The target is an HTH tetR-type domain-containing protein.

Target sequence: MTARTPAQSPEPAPTRAERIGDAALDLLVERGMRGLTHRAVDERAGLPQGSTSNHARTRQALLETAVRRQAEREARVLAPHELPPPGASPGDLADALALALHRYLTDHRSLLVSRYELALEATRRPELRGFFDRAGSAFHDPVTAMMRGAGSPAPGRHALSVIAWCEGLMFSCAAGSFHAAVPSRAELRTGFDELLRGMLTGPPRQDLSGDGRRTRRESPDRP

Starting minibinder: MSRDDRFKERASEIFFDFLREYLDTGDSPSEVLRRMIRKYPELNDPDYSFIFEFYIQLFFLFF

The two are predicted to dock like this:
């Protein structure tokens, strides 16, 4: 059987910069931040001594190289043809989110580990931290737009809930309590549907009648 | 290749150029995006900008 990778175009061979970046991410996954050194990258990438220093002279430059490669690889978790179509429905967006999440949890689990290593290091390095923070604050959030289009009374808060649910699953499956049990794509899609339904049809619309005829308050198992 | 697939392929190319410049310069995302819009007039088309923004938000928000 051939690889499942879609065949829209063949993937090109990695450049030297990409090889250095991939080796850096591999070291982060395997050895943590302390294992990330210029020499270790050269050895891991099969490059001549000094190759990584020529590319990224300082520790900060090496970390930036890792962050760039992290972002590039995360951007490829979905192939271009797997993106939502123009004018996508909320269902199409949820399908794309479920696919992306499942792909992280199956094919790209190591990218989650390297992301967390870089994110934690960025808490101590303002220039790396700025990179992680700016994307979320500078652009319209398609999850917020999805919630607004679905009639959410609180699109920003509901988007945060969806994102937190995705992030919690990614962490739990990559490093936490569920690292041995990855939900199927269908289970993830169902989970999105349950979350959305709870947020969009949450507590009953209160006082629609306002007359108090309801006797729903009875104890279910009381005499 | 369908018309939607060609849009997605092009949006992906523009997104990676945006990402490269953003990471290389460290400029604000708004400044980089303004340069991308001048470089790629396609981003004025709502269909392209939707796919492009989805790319940005899906992957940067999960950082």
């Amino acid at each position: 059987m051939t690889a499942r990778t879609p065949a829209q175009s063949p993937e090109p061979a990695p450049t030297r910069a990409e090889r250095i970046g991939d080796a850096a991410l591999d070291l982060l996954v395997e050895r943590g931040m302390r294992g990330l050194t210029h020499r270790a990258v050269d050895e891991r990438a099969g490059l001549p001594q000094g190759s990584t220093s020529n590319h990224a002279r300082t520790r900060q430059a090496l970390l930036e190289t890792a962050v760039r490669r992290q972002a590039e690889r995360e951007a490829r978790v979905l192939a271009p043809h797997e993106l939502p179509p123009p004018g996508a429905s909320p269902g199409d967006l949820a399908d794309a989110l479920a696919l992306a999440l499942h792909r992280y949890l199956t094919d790209h689990r190591s990218l989650l580990v390297s992301r967390y290593e870089l994110a934690l290091e960025a808490t101590r390095r303002p220039e790396l931290r700025g990179f992680f923070d700016r994307a979320g604050s500078a652009f319209h959030d398609p999850v917020t737009a999805m919630m607004r289009g679905a009639g959410s009374p609180a699109p920003g808060r509901h988007a945060l809930s969806v994102i937190a649910w995705c992030e919690g699953l990614m962490f739990s499956c990559a490093a936490g309590s569920f690292h041995a049990a990855v939900p199927s794509r269908a289970e993830l899609r169902t989970g999105f549907d349950e979350l959305l339904r709870g947020m969009l049809t949450g507590p009953p619309r209160q006082d629609l009648s306002g007359d108090g005829r309801r006797t729903r308050r009875e104890s279910p198992d009381r005499p | 290749m369908s018309r939607d697939d060609r849009f997605k392929e092009r949006a992906s190319e523009i997104f990676f150029d945006f990402l490269r410049e953003y990471l290389d310069t460290g400029d604000s995302p708004s400044e980089v995006l303004r340069r991308m819009i001048r470089k790629y007039p396609e981003l004025n088309d709502p269909d392209y900008s939707f796919i492009f923004e989805f790319y940005i938000q899906l992957f940067f928000l999960f950082f």

All structures and binding outcomes described here were predicted by computer, not measured.

The first candidate carried Lys8Trp in the binder's first helix. The starting design, which served as the baseline, could not be placed reliably on the target, so Lys8 had no assignable contacts. Predicted binding was reduced. Trading a flexible, charged side chain for a bulky aromatic one left the placement uncertain, with no contacts to explain the drop.

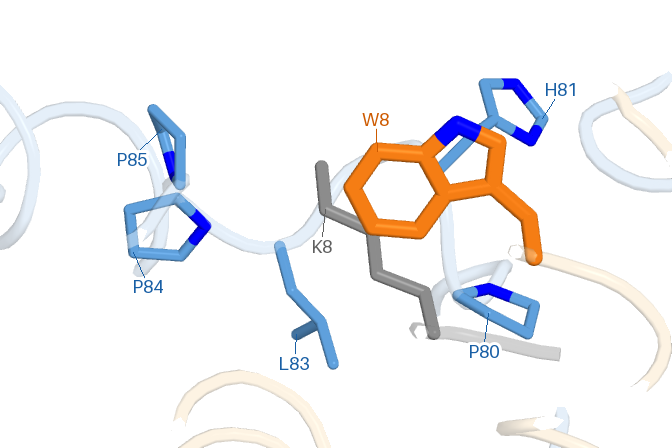
Lys8Trp near target Pro80, His81 and Leu83, with the old side chain in gray, the new one in orange and target residues in blue. These views use one predicted model apiece and draw its polar contacts as dashes; the description keeps to bonds found in a majority of the models.

Lys8Gly removed the same lysine's side chain altogether. This left predicted binding essentially unchanged and the pose unresolved, suggesting that the lysine contributed little in this background.

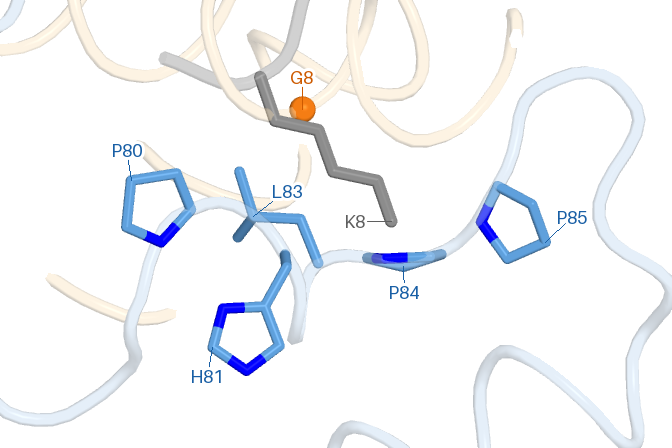
Lys8Gly with target Pro80, His81 and Leu83.

Farther along the first helix, Phe16Trp enlarged an aromatic residue with no established partner. The calculation had no real preference between candidate and baseline, and no dependable interface emerged.

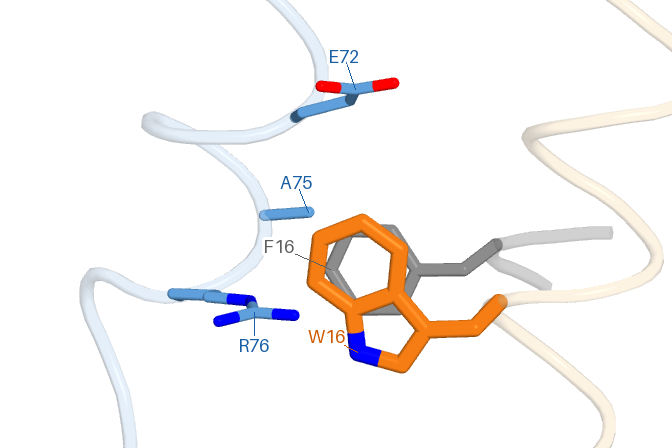
Phe16Trp beside target Glu72, Ala75 and Arg76.

Phe16Arg put a positive charge at that position, while Phe18Tyr added a hydroxyl to a nearby ring. The pair performed about as well as the baseline in silico, again without a clear docking position.

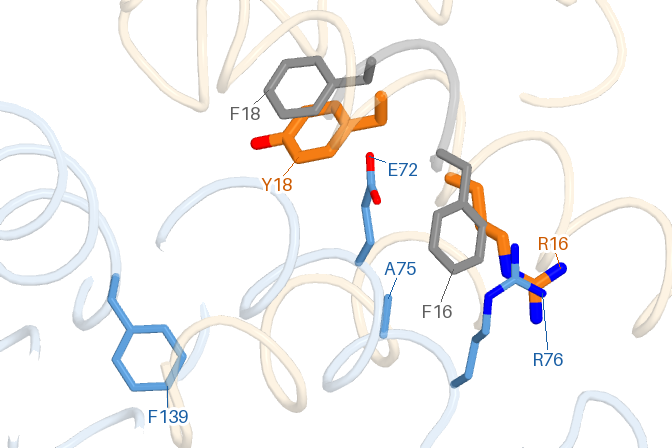
Phe16Arg and Phe18Tyr with target Glu72, Ala75, Arg76 and Phe139.

Leu19Tyr and Leu23Tyr replaced two first-helix leucines with larger, more polar rings. The result was a poorer predicted binder. With no trustworthy contacts before or after, the cause stayed open.

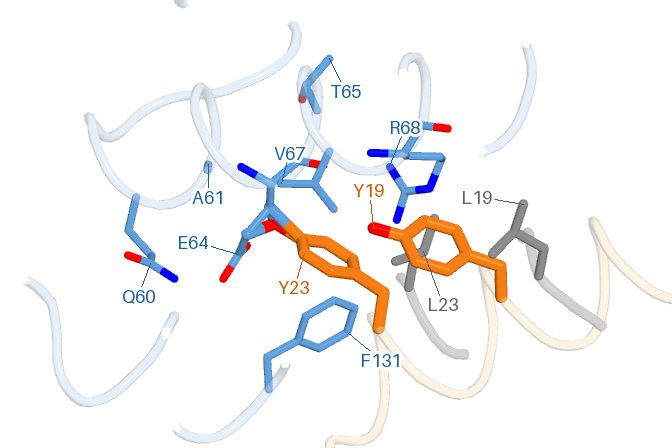
Leu19Tyr and Leu23Tyr near target Glu64, Val67, Arg68 and Phe131.

Another candidate combined Lys8Val, which removed a charge from the first helix, with Phe54Tyr, which added a hydroxyl in the third. It was disfavored by the calculation. The pose remained uncertain, and neither edit could be singled out.

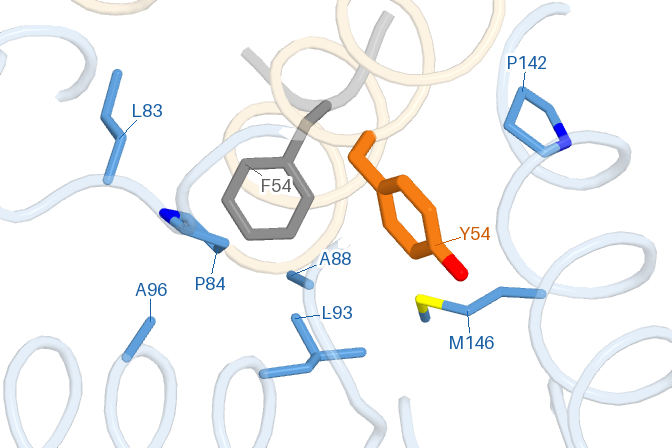
Phe54Tyr among target Leu83, Pro84, Leu93 and Ala96.

Asp24Lys reversed a charge toward the end of the first helix. Predicted binding stayed about level, and neither side chain could be assigned a partner with confidence.

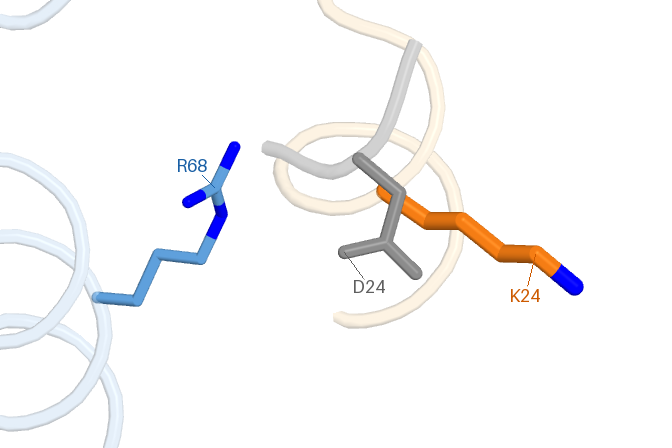
Asp24Lys next to target Arg68.

In the third helix, Phe60Met exchanged a rigid ring for a flexible hydrophobic chain. It made no appreciable difference in silico and left the binder's position unsettled.

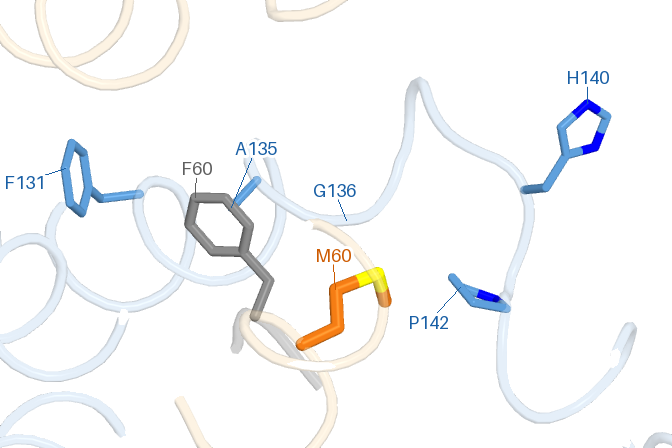
Phe60Met with target Phe131, His140 and Pro142.

Phe18Val shrank a first-helix aromatic to a small branched residue. This was neither a better nor a poorer predicted binder, and its contacts were just as undefined.

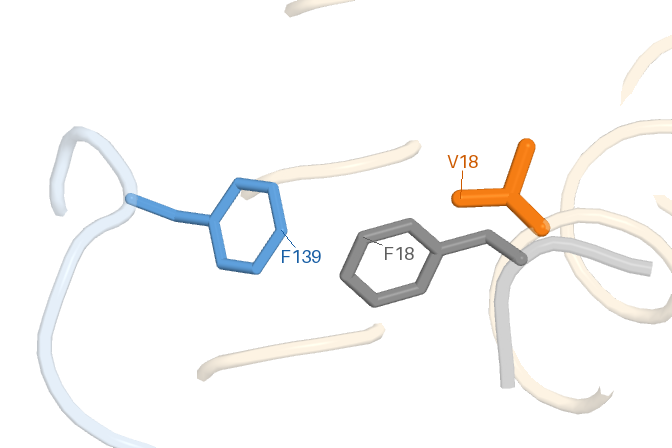
Phe18Val alongside target Phe139.

Phe62Ile made a similar swap near the end of the third helix. Predicted binding was again about the same, with no reliable pose to interpret.

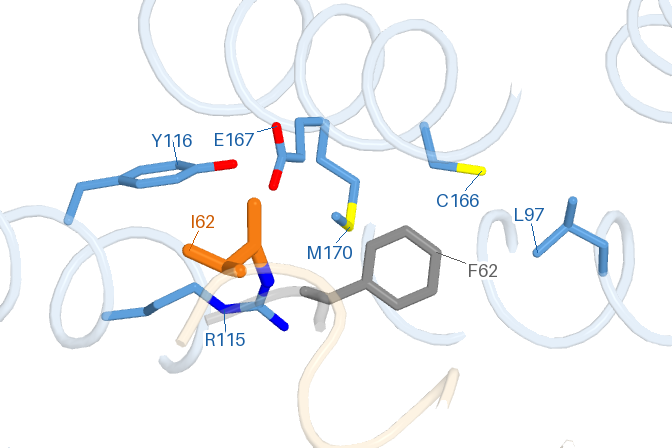
Phe62Ile near target Leu97, Arg115, Cys166 and Met170.

Phe15Asp and Phe59Asp turned rings in the first and third helices into short acids. The candidate underperformed in silico. Losing so much hydrophobic surface may have hurt folding or binding, though there were no dependable contacts to check this against.

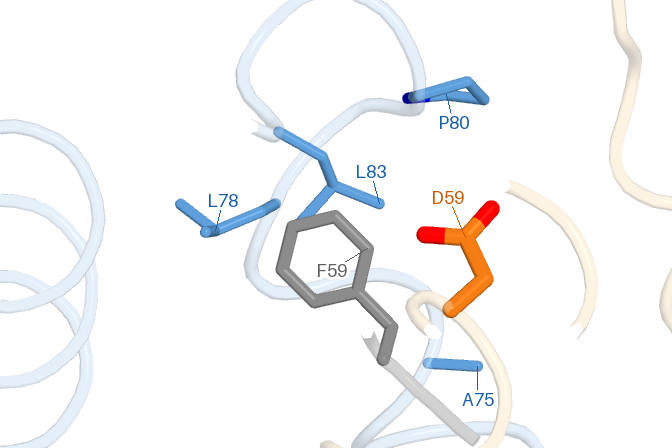
Phe59Asp with target Ala75, Leu78, Pro80 and Leu83, the old binder overlaid on the new pose.

Leu23Lys added a charge to the first helix, and Pro29Val replaced a proline in the second. Together they reduced predicted binding, for reasons the still uncertain placement could not reveal. The starting design remained the baseline.

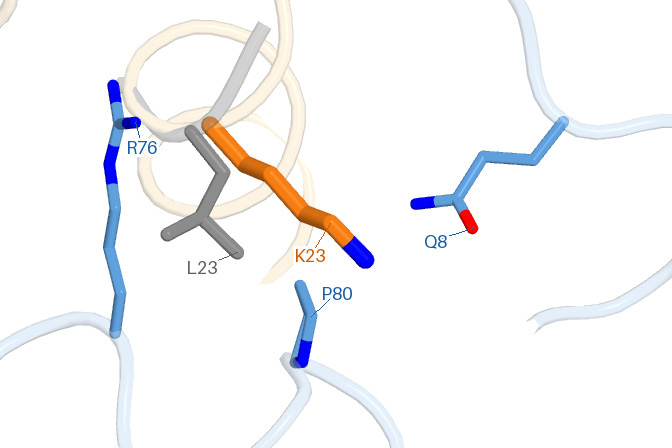
Leu23Lys with target Gln8, Arg76 and Pro80, the old binder overlaid on the new pose.

Tyr55Arg replaced a third-helix aromatic, also without assignable contacts, with a long, positively charged side chain. Predicted binding improved, and this candidate became the baseline. The binder now had a well-defined position, with its Arg55 hydrogen bonding to the backbone of target Ala75 and Leu78 and resting against target Leu83.

Here a target helix gives way to a loop. Such junctions often expose backbone carbonyls, and arginine can donate hydrogen bonds to several at once, which plausibly anchored the binder in a way tyrosine could not.

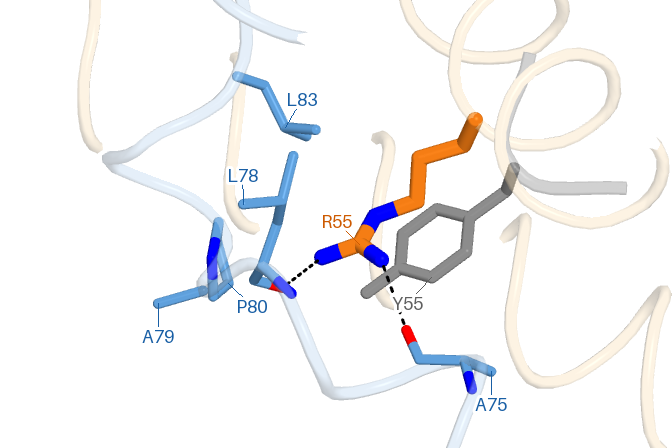
Tyr55Arg with target Ala75, Leu78 and Leu83.

Asp4Asn and Leu33Ala came next. Asp4, in the first helix, only grazed target Pro86, while Leu33, in the second, had no consistent contact with the target. The candidate outperformed the baseline in silico, and both edits were carried forward.

Asn4 brushed target Pro85 and Pro86, and Ala33 stayed off the interface. Elsewhere, binder Leu61 gained contact with target Leu97. Removing a charge beside a nonpolar loop may have helped, as may a shift in the binder's own packing, but the edits were not tested separately.

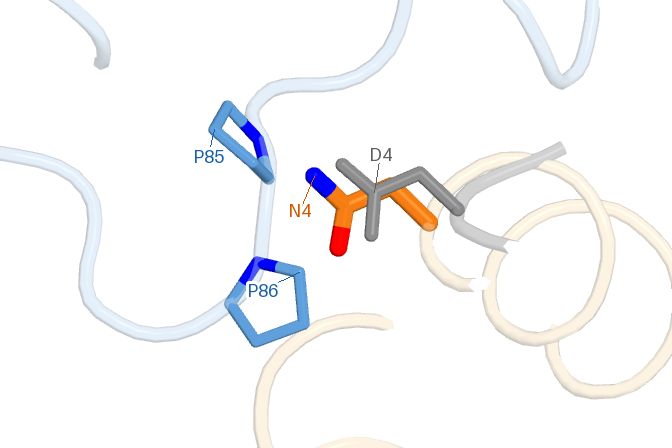
Asp4Asn beside target Pro85 and Pro86.

Leu23Asp was then paired with Asp47Lys. Binder Leu23 lay against target Arg68, Ala71 and Phe131 and shared a backbone hydrogen bond with that arginine, while Asp47, in the third helix, touched target Pro86. Predicted binding was greatly reduced, and the binder could no longer be placed reliably. A short acid was probably a poor substitute for leucine's nonpolar packing, although the charge reversal at position 47 could also have been responsible.

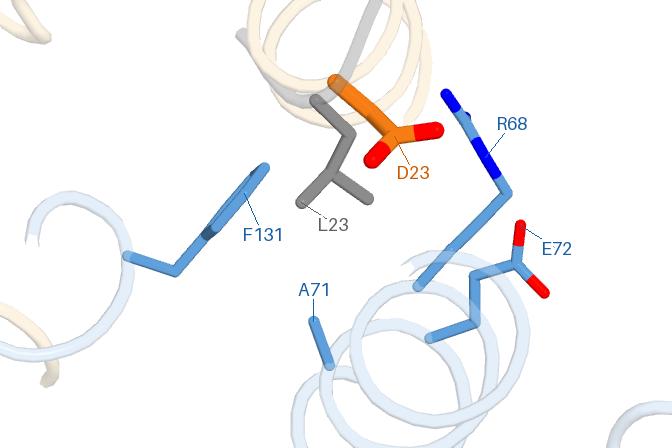
Leu23Asp with target Arg68, Ala71, Glu72 and Phe131, the variant overlaid on the earlier design's pose.

Ala11Gly removed a methyl group from a first-helix residue that made no lasting contact with the target. This was a far better predicted binder and became the baseline.

Gly11 had no regular target partner either, but binder Phe50 gained contact with target Pro84, and binder Leu61 with target Val162. Glycine usually destabilizes helices, and contacts at this position did not explain the gain. Perhaps the extra room let the binder's helices settle differently, seating the third more snugly on the target.

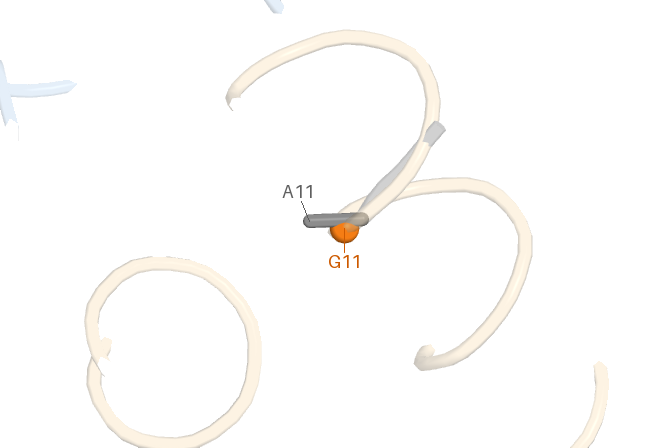
Ala11Gly, with no target residue close enough to be drawn.

Leu23Trp enlarged the leucine that now sat against target Arg68 and Ala71 and still made its backbone hydrogen bond. The calculation disfavored the edit. Trp23 touched target Val67, Arg68 and Phe131, but the hydrogen bond and the Ala71 contact disappeared, and binder Lys8 lost touch with target His81. The large ring may have nudged the first helix out of position.

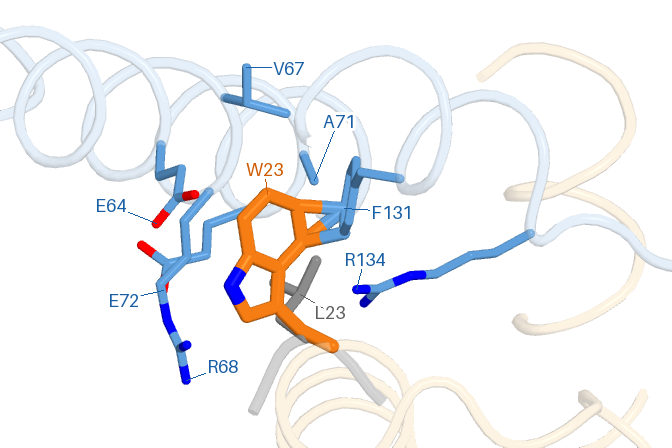
Leu23Trp among target Val67, Arg68, Ala71 and Phe131.

Glu9Leu and Phe15Tyr altered two first-helix residues that rested on target Pro80 and Ala75, respectively. The candidate underperformed by a wide margin in silico.

Both new residues kept those partners, yet in the third helix Phe54 parted from target Ala96, Ile56 from target Pro142, and Gln57 from target Met146. One or both edits may have shifted the binder, for instance if the tyrosine hydroxyl fitted poorly in nonpolar surroundings.

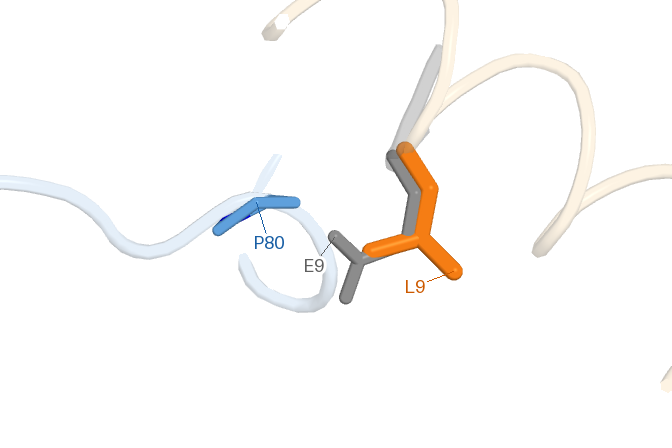
Glu9Leu next to target Pro80.

The best design overall was therefore the one carrying Asp4Asn, Ala11Gly, Leu33Ala and Tyr55Arg. It was a far better predicted binder than the start, with a confidently modelled interface.

Final sequence: MSRNDRFKERGSEIFFDFLREYLDTGDSPSEVARRMIRKYPELNDPDYSFIFEFRIQLFFLFF

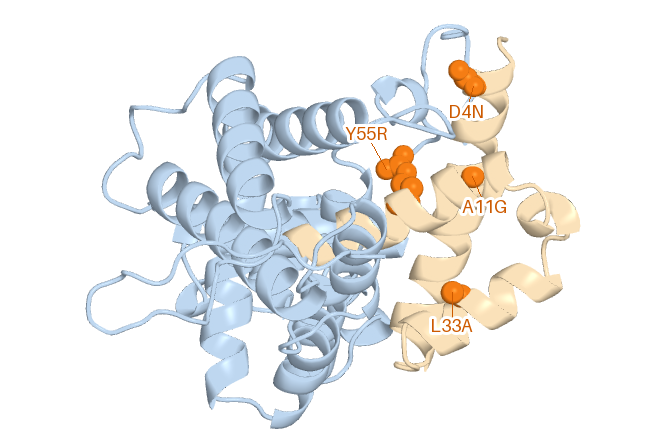
The final complex, with the target in pale blue, the binder in pale orange and side chains that differ from the start as orange spheres.

For this target, the predictions favored a broad hydrophobic face with a polar anchor: arginine at binder position 55, reaching the backbone of target Ala75 and Leu78. Large nonpolar side chains carried much of the modelled interface. Binder Phe50 and Phe54 covered target Pro84 and Leu93, Phe15 and Phe59 met target Ala75, Leu61 reached target Leu97 and Val162, and Phe62 lay against target Tyr104 and Met170.

On the binder's first helix, the favored design had Lys8 hydrogen bonding to the backbone of target Leu83, and a medium-sized hydrophobic Leu23 and a salt-bridging Asp24 at target Arg68. Away from the interface, the predictions preferred glycine to alanine at position 11, while Asn4 and Ala33 were supported only as a pair.

The calculation disfavored tryptophan at binder positions 8 and 23, every other candidate that replaced Leu23, both that replaced Phe15, and Lys8Val with Phe54Tyr, though only the tryptophans were tested alone. Edits that looked neutral before the binder had a defined pose should not be assumed harmless in the final interface.